An acidic loop beside an exposed hydrophobic patch poses a double problem for a binder. It must offer charges or hydrogen bonds to a cluster of carboxylates, while covering nearby aromatic and aliphatic side chains without burying an unpaired charge. Here the site belongs to a SHOCT domain-containing protein, and the binder is a nanobody.

Target sequence: MSRHTFVGPAGVSVAIGWDRPLETFYVQVSRPDPEDPGECDTFIWKGLEPNELTSAAAAIEIATPHAALPTDLGNTLEMDRLKTLGVSDGEYQAEMKRRLFPK

Starting nanobody: QLQLVESGGGLVQAGGSMRLSCAASGTIRRYLMGWHRQAPGKQRELVAKIFKDIISYDDSVKGRFTISRDNTKNTVYLQMNSLKVEDTAVYYCAAAREADFDWDYWGQGTQVTVSS

Folding the sequences together gives this model.
């Protein structure tokens, strides 16, 4: 499983990653909890159901309004998924090259 | 640190009903809450989960089990109807804060035994 965290305005945080047991990408968007100081309230959580988000792009579309995201995040997320699917070292390395260096 | 205590288990005849409760030491409204079960010699399995208004069930219990919560009592419930012998297990309450991990907090479990 993977988790990448980014900070947005007004204490908003985005967590995005790959959930291997559910075979889905996930997105959590949280803010400081107005009813419980010192705690966070997650007001968006996508990826709670199996296969809910099957591409990194789908997860990034949900996350991008809430924080600045690295331009290579999609490739990073797809690599996270491939690491968990039992891809062999050779096949894994070949897939990384295709995604990170398209030519 | 969230502490979870299950109650309501016991012996019930097949076709009967039982309600489990999970009392939490703090607010549960921020957590993904779940009920798991482990039958003898089997792996622990998720039965039902709830996050705010999002509810999900394992196919084996759909239509028979209902998860709910009461945020004012910091309690999660599992209503179990039409019980089968195959539902016999130790039932655990669990809570998760982060999507990319297994469940962070667990109760000690309550035994449910369904007799024919």
């Amino acid at each position: 499983m993977s988790r990448h965290t980014f900070v947005g305005p007004a204490g908003v945080s985005v967590a995005i990653g790959w959930d291997r047991p559910l075979e889905t990408f996930y997105v959590q968007v949280s803010r400081p909890d107005p009813e419980d100081p010192g705690e966070c309230d997650t007001f968006i959580w996508k990826g709670l159901e199996p296969n809910e988000l099957t591409s990194a792009a789908a997860a990034i579309e949900i996350a991008t309004p809430h924080a600045a995201l690295p331009t290579d995040l999609g490739n990073t997320l797809e690599m996270d998924r491939l690491k968990t699917l039992g891809v062999s070292d050779g096949e894994y390395q070949a897939e990384m090259k295709r995604r990170l260096f398209p030519k | 640190q969230l502490q979870l205590v299950e109650s309501g288990g016991g012996l019930v005849q097949a076709g009967g009903s039982m309600r489990l409760s999970c009392a939490a030491s703090g607010t549960i409204r921020r957590y993904l809450m779940g009920w798991h079960r482990q039958a003898p010699g089997k792996q622990r399995e998720l039965v039902a989960k709830i996050f705010k208004d999002i509810i999900s069930y394992d196919d084996s219990v759909k239509g028979r089990f209902t998860i709910s919560r009461d945020n004012t009592k910091n309690t999660v419930y599992l209503q179990m109807n039409s019980l089968k012998v195959e539902d016999t297990a130790v039932y655990y309450c669990a809570a998760a804060r982060e999507a990319d991990f297994d469940w962070d907090y667990w109760g000690q479990g309550t035994q449910v035994t369904v007799s024919s």

Every structure and binding outcome here comes from computation rather than experiment. Residues are numbered sequentially along each chain, not by an antibody scheme.

At the start, the binder's CDR1 loop faces the acidic cluster: R29 pairs with target D33 and E35, and R30 with target D33, D36 and E39. Binder L32 and, from CDR2, F51 cover target W45 and L48, while A99 in CDR3 rests against target Y26, Q28 and W45. This design is the first running best.

## Trial 1

Should R to K at position 97 and D to E at position 100 be made, recognition of the target is predicted to continue about unaltered. Both CDR3 substitutions preserve charge. Binder R97 only grazes target Q28, E39 and W45, and K97 grazes W45; either acid at position 100 just reaches target R3. Little seems to be at stake in such faint contacts, and the starting design stays.

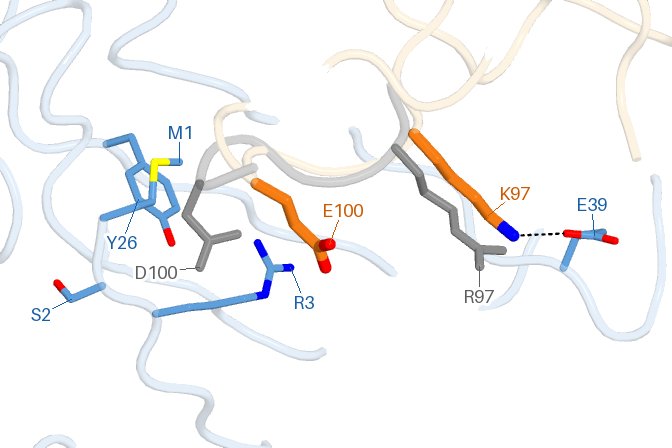
R to K at position 97 and D to E at position 100, with old side chains gray, new ones orange, and target M1, R3, Y26 and E39 blue. Each close-up shows one of several predicted models, with close polar atoms joined by dashes; the text counts only contacts that most of the models share.

## Trial 2

Flag on F to W at position 51, R to K at position 97 and D to A at position 100: a predicted affinity gain. The larger ring of binder W51 keeps target T42, W45 and L48 and adds I44. The pose shifts, and binder K97 now forms a salt bridge with target E39 and a backbone hydrogen bond to Q28. Binder E98 gains a backbone hydrogen bond to target R3.

Binder A100 lies lightly against target D19 and several hydrophobic residues, surroundings that plausibly suit a methyl group better than an acid. The three substitutions share the credit and enter the running best.

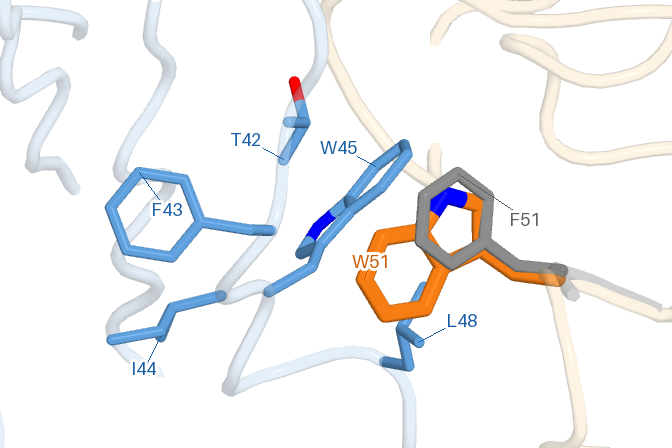
F to W at position 51 beside target T42, I44, W45 and L48, with the old binder laid onto the new pose.

## Trial 3

With K to Q at position 49, S to E at position 56 and F to Y at position 101, modelled engagement of the target wanes. Binder Q49 loses the lysine's hydrogen bond to the backbone of target L48. Binder E56 puts a negative charge beside target E49, where serine made a hydrogen bond, and the two acids probably repel. In a shifted pose, binder Y101 also gives up the phenylalanine's contacts with target M1, D19 and P21. None is kept.

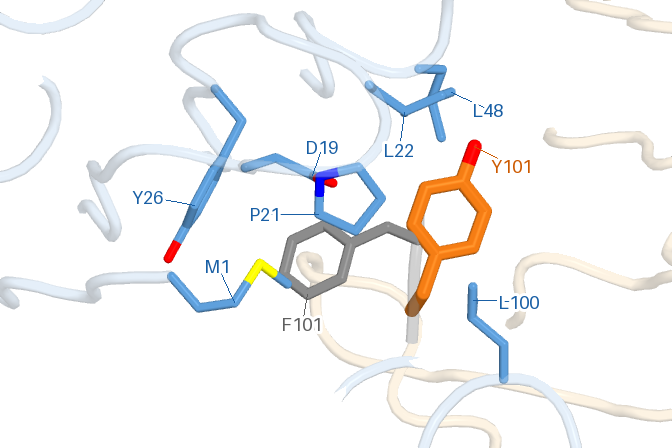
F to Y at position 101, with target M1, D19, P21 and L22.

## Trial 4

Should R to Y at position 30 and A to K at position 96 be made, recognition is expected to improve greatly. Binder Y30 trades the arginine's salt bridges for hydrogen bonds to target D33 and D36, and lies against both, along with E39 and D41. An acidic loop can apparently be served by a neutral donor with a broad face.

Binder position 96 only brushes target W45 before and after, although its new charge may offset the one removed. Binder A99 gains backbone hydrogen bonds to target R3 and Q28, while the salt bridge from binder R29 to target E35 is among the contacts lost. Both substitutions join the running best.

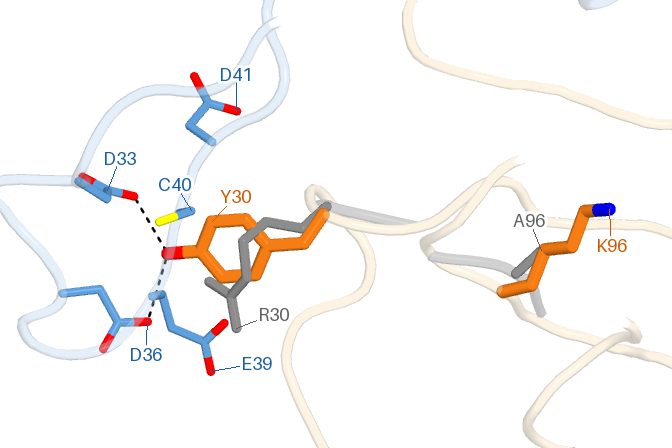
R to Y at position 30 and A to K at position 96, with target D33, D36, E39 and D41.

## Trial 5

Flag on L to Y at position 32 and E to N at position 98: a large predicted affinity loss. Binder Y32 covers target W45 and L48 as leucine did, and binder N98 stays against target R3, adding a hydrogen bond. These contacts do not explain the drop. Extra bulk at position 32 or the missing charge at 98 might matter. The running best stands.

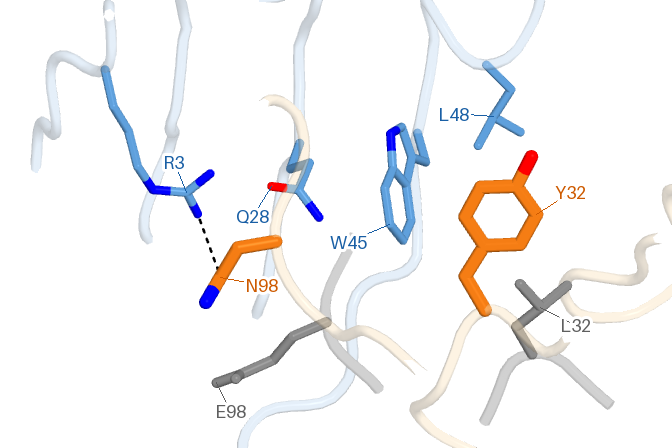
L to Y at position 32 and E to N at position 98, with target R3, Q28, W45 and L48.

## Trial 6

With R to Q at position 29, E to L at position 98 and A to L at position 99, predicted engagement falls sharply. The variant cannot be placed reliably on the target, so its contacts are unknown. It lacks the charges that faced target D33 and R3, and leucine may be too large where binder A99 nestled against target Y26, Q28 and W45. It is set aside.

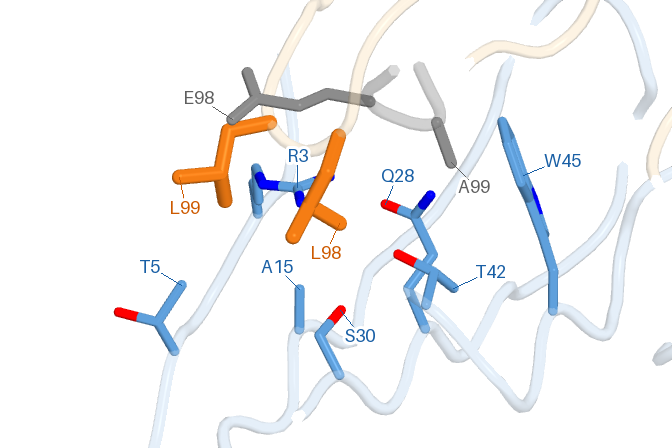
E to L at position 98 and A to L at position 99, laid onto the earlier pose near target R3, Q28 and W45.

## Trial 7

Should L to Y at position 32, I to M at position 54 and E to Y at position 98 be made, recognition is predicted to deteriorate severely. Binder Y32 and M54 keep their predecessors' partners, and Y98 reaches beyond target R3 to the target's L100 and F101. Binder K49 gains a salt bridge with target E49, while the binder's own F101 leaves target R3. The contacts offer no clear cause, though positions 32 and 98 also change together in trial 5. Nothing carries forward.

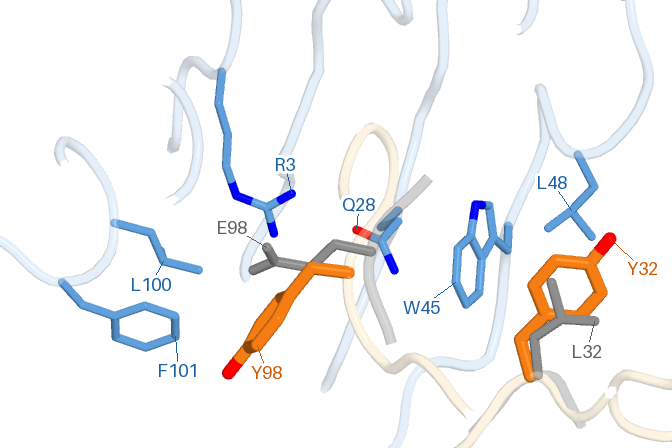
L to Y at position 32 and E to Y at position 98 near target R3, W45, L100 and F101, with the old binder laid onto the new pose.

## Trial 8

Flag on M to V at position 33, D to E at position 53 and F to G at position 101: a computed gain in affinity. Binder positions 33 and 53 have no lasting contact with the target in either form. Glycine removes the ring that lay on target M1 and R3, and binder E98 now forms a salt bridge with that arginine. Clearing the ring may let the charges meet, although indirect effects of the other substitutions remain possible. All three pass into the running best.

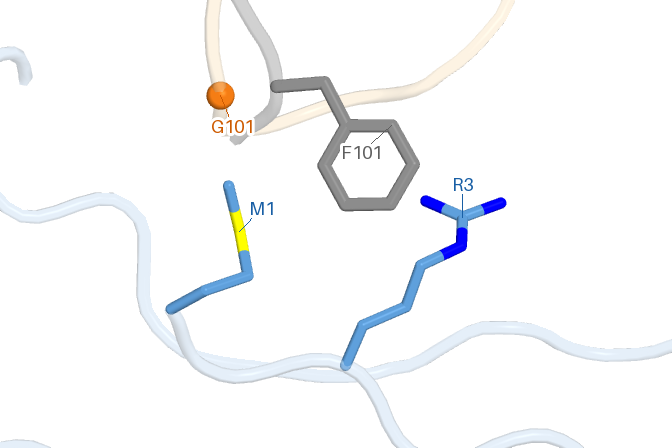
F to G at position 101, with target M1 and R3.

## Trial 9

With K to N at position 97, A to F at position 99 and G to I at position 101, modelled engagement drops steeply. No trustworthy pose emerges. Asparagine cannot reproduce the salt bridge from binder K97 to target E39, and phenylalanine may disturb the close approach of binder position 99 to target R3 and Q28. The running best is unchanged.

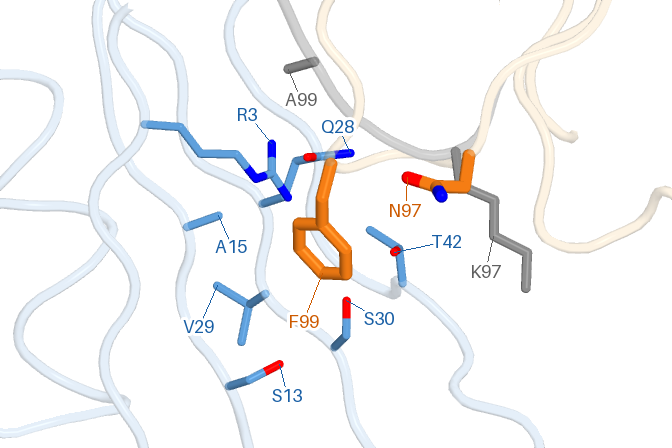
K to N at position 97 and A to F at position 99, laid onto the earlier pose near target R3, Q28 and T42.

## Trial 10

Should L to K at position 32, K to E at position 52 and S to G at position 56 be made, recognition is expected to deteriorate greatly. The variant's placement is uncertain, but the old contacts suggest reasons. Binder K32 would bring a charge to hydrophobic target W45 and L48. Binder E52 would face target D41, the lysine's former salt-bridge partner, and glycine has no hydroxyl to offer target E49. All three are dropped.

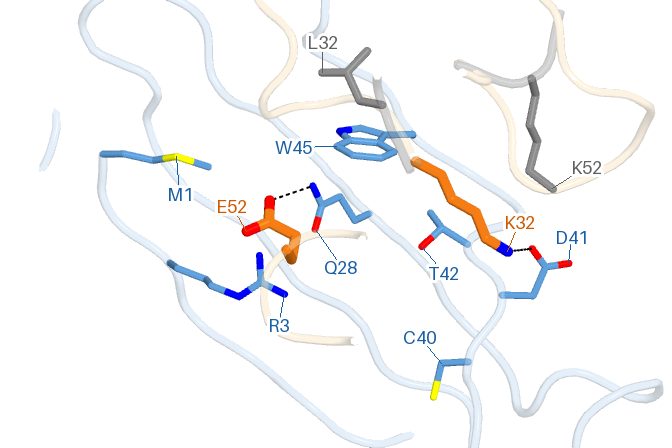
L to K at position 32 and K to E at position 52, with target D41, T42 and W45.

## Trial 11

Flag on L to Y at position 32 and A to G at position 99: a large loss of modelled affinity. Binder Y32 again covers target W45 and L48. Binder G99 keeps the backbone hydrogen bond to target Q28, but loses the one to R3 and the packing against Y26, Q28 and W45. The alanine methyl seems to fill useful space, although tyrosine at position 32 may share the blame. Neither is kept.

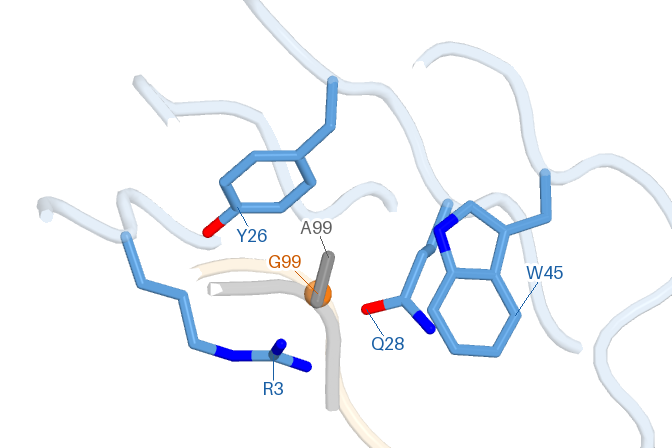
A to G at position 99, with target R3, Y26, Q28 and W45.

## Trial 12

With I to Y at position 55 and A to F at position 99, predicted engagement weakens greatly. Binder position 55 only skims target E49 either way. Binder F99 adds contacts with target M1 and D19 but loses the backbone hydrogen bond to R3, and neighbouring binder A100 comes away from target D19 and Y26. The ring appears to gain its contacts at the expense of the loop's fit. The running best holds.

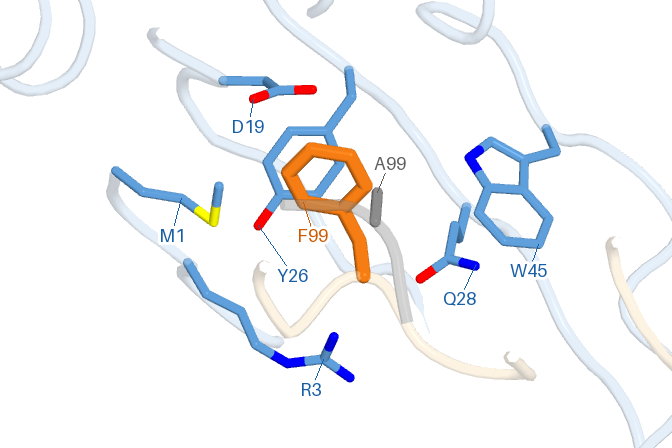
A to F at position 99, with target M1, R3, D19, Y26, Q28 and W45.

## Trial 13

Should I to Y at position 54, E to G at position 98 and A to E at position 100 be made, recognition is predicted to deteriorate. Binder Y54 adds hydrogen bonds to target E49 and the L48 backbone, but binder W51 loses its packing against L48. The salt bridge with target R3 moves from binder position 98 to 100, which no longer rests on target D19. The new polar contacts apparently fail to repay those they replace, and the variant is discarded.

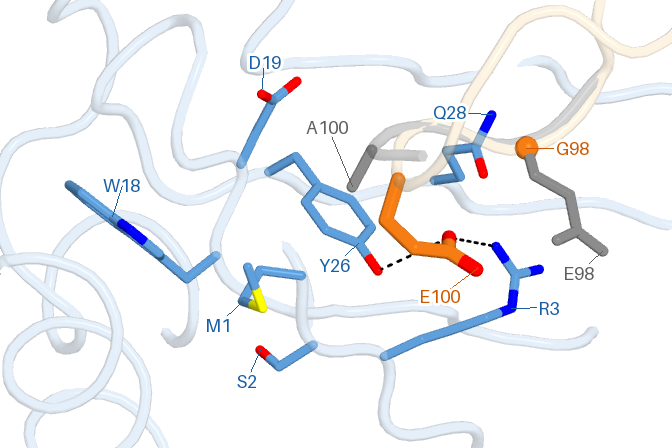
E to G at position 98 and A to E at position 100, with target R3, D19, Y26 and Q28.

## Trial 14

Flag on Y to I at position 30, I to R at position 55 and A to V at position 99: a large expected affinity loss. Binder I30 loses the hydrogen bonds to target D33 and D36, retaining only contact with E39, while binder position 55 remains peripheral. Binder V99 still meets the aromatic patch but loses the backbone hydrogen bonds to target R3 and Q28, and binder A100 loses its packing. Even a small branched side chain may be too much at position 99. Nothing is adopted.

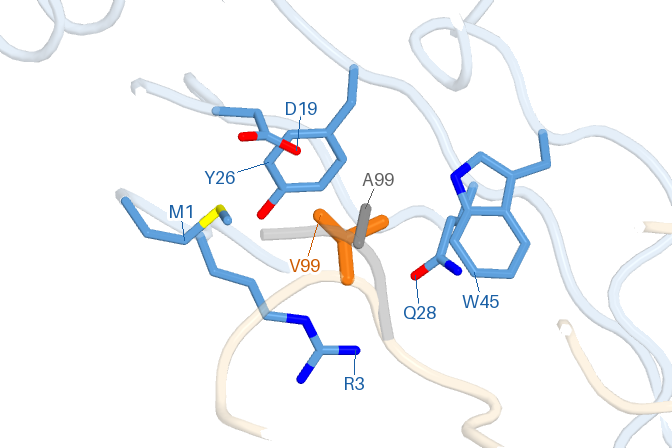
A to V at position 99, with target R3, D19, Y26, Q28 and W45.

## Trial 15

With R to W at position 29, Y to F at position 30 and I to N at position 55, computed engagement wanes. Binder W29 forfeits the salt bridge with target D33. Binder F30 still lies against target D33, E39 and D41, but has no hydroxyl to bond with D33 and D36. Binder N55 makes no stable contact, and I54 slips off target L48. Depriving the acidic loop of both polar partners is a plausible cost. The running best stays.

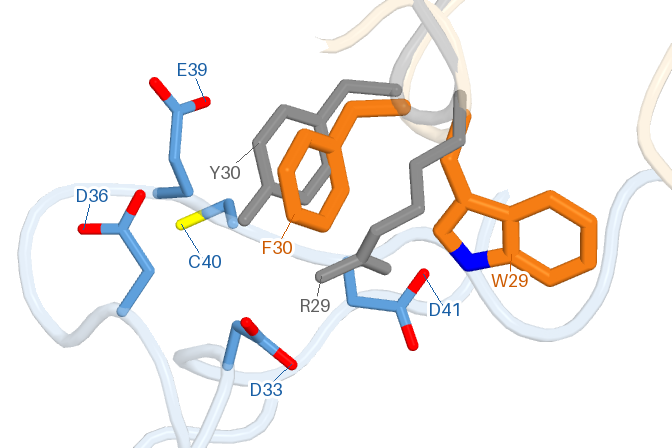
R to W at position 29 and Y to F at position 30, with target D33, D36, E39 and D41.

## Trial 16

Should Y to I at position 30 and E to D at position 98 be made, recognition is expected to remain about the same. Binder D98 preserves the salt bridge with target R3. Binder I30 again touches only target E39, but its neighbours may compensate: binder T27 bonds to target D36, and binder R29 pairs with target E35. This suggests that isoleucine is not the main source of the loss in trial 14. With no clear gain, the running best is retained.

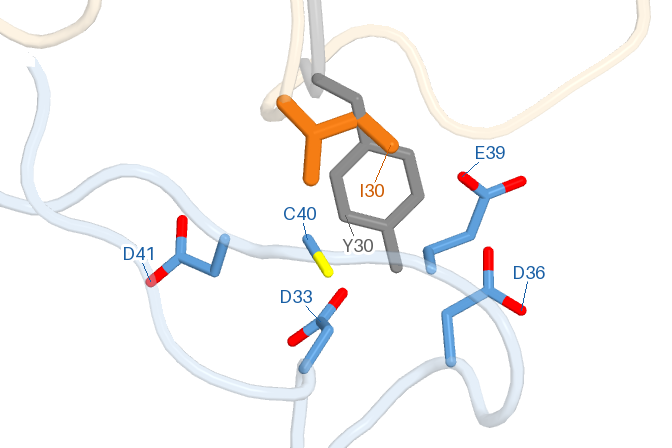
Y to I at position 30, with target D33, D36, E39 and D41.

## Trial 17

Flag on R to Y at position 29, E to W at position 98 and A to E at position 99: a large predicted drop in affinity. The salt bridges with target D33 and R3 disappear, and the pose shifts. Binder E99 only grazes target R3 and Q28, losing the alanine's backbone hydrogen bonds and packing. A carboxylate is probably costly to bury against target Y26 and W45. None carries forward.

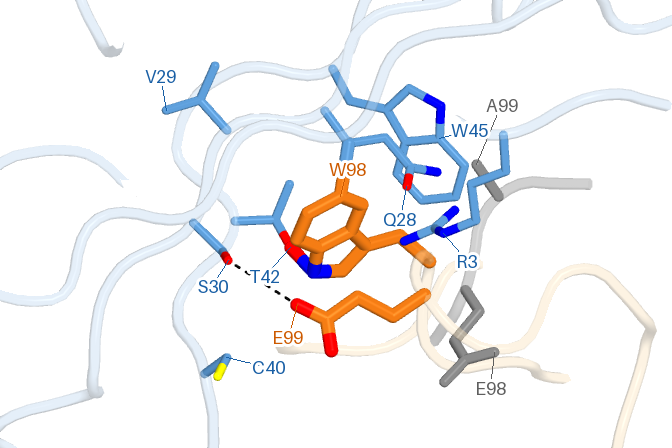
E to W at position 98 and A to E at position 99 near target R3, Q28 and W45, with the old binder laid onto the new pose.

## The resulting design

The best design overall comes from trial 8 and is predicted to bind far better than the start. It carries W51, K97 and A100 from trial 2, Y30 and K96 from trial 4, and V33, E53 and G101 from trial 8.

Final sequence: QLQLVESGGGLVQAGGSMRLSCAASGTIRYYLVGWHRQAPGKQRELVAKIWKEIISYDDSVKGRFTISRDNTKNTVYLQMNSLKVEDTAVYYCAAKKEAAGDWDYWGQGTQVTVSS

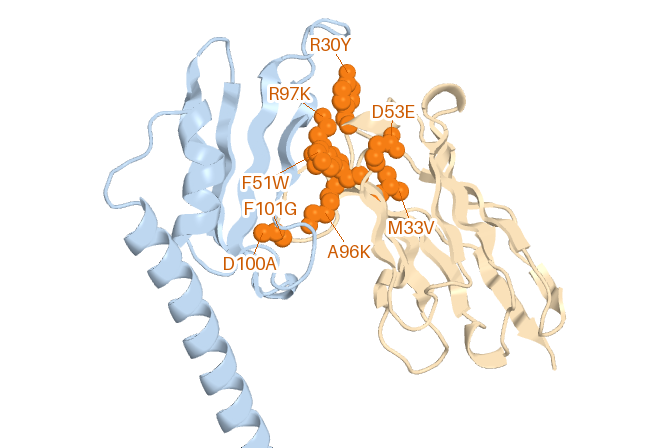
The final complex, with the target pale blue, the binder pale orange, and side chains that differ from the start as orange spheres.

Because substitutions always arrive in groups here, preferences at single positions are inferences. In CDR3, the predictions most consistently favor alanine at position 99, fitting against target Y26, Q28 and W45 with backbone hydrogen bonds to R3 and Q28. Around it they favor lysine at 97 for target E39, an acid of either length at 98 for target R3, and small residues at 100 and 101.

Over target W45 and L48, they favor a hydrophobic cover of binder L32, W51 and I54, edged by polar partners: binder K49 for the target L48 backbone, binder K52 for target D41, and binder S56 for target E49. At the acidic loop they favor binder R29 and Y30, with isoleucine tolerated at 30 in one setting.

The predictions argue against enlarging or removing the methyl at position 99, placing tyrosine or lysine at 32, dropping the acid at 98, and pointing acids at target D41 or E49. On this surface they favor a snug CDR3 with paired charges over larger side chains that merely reach more of the target.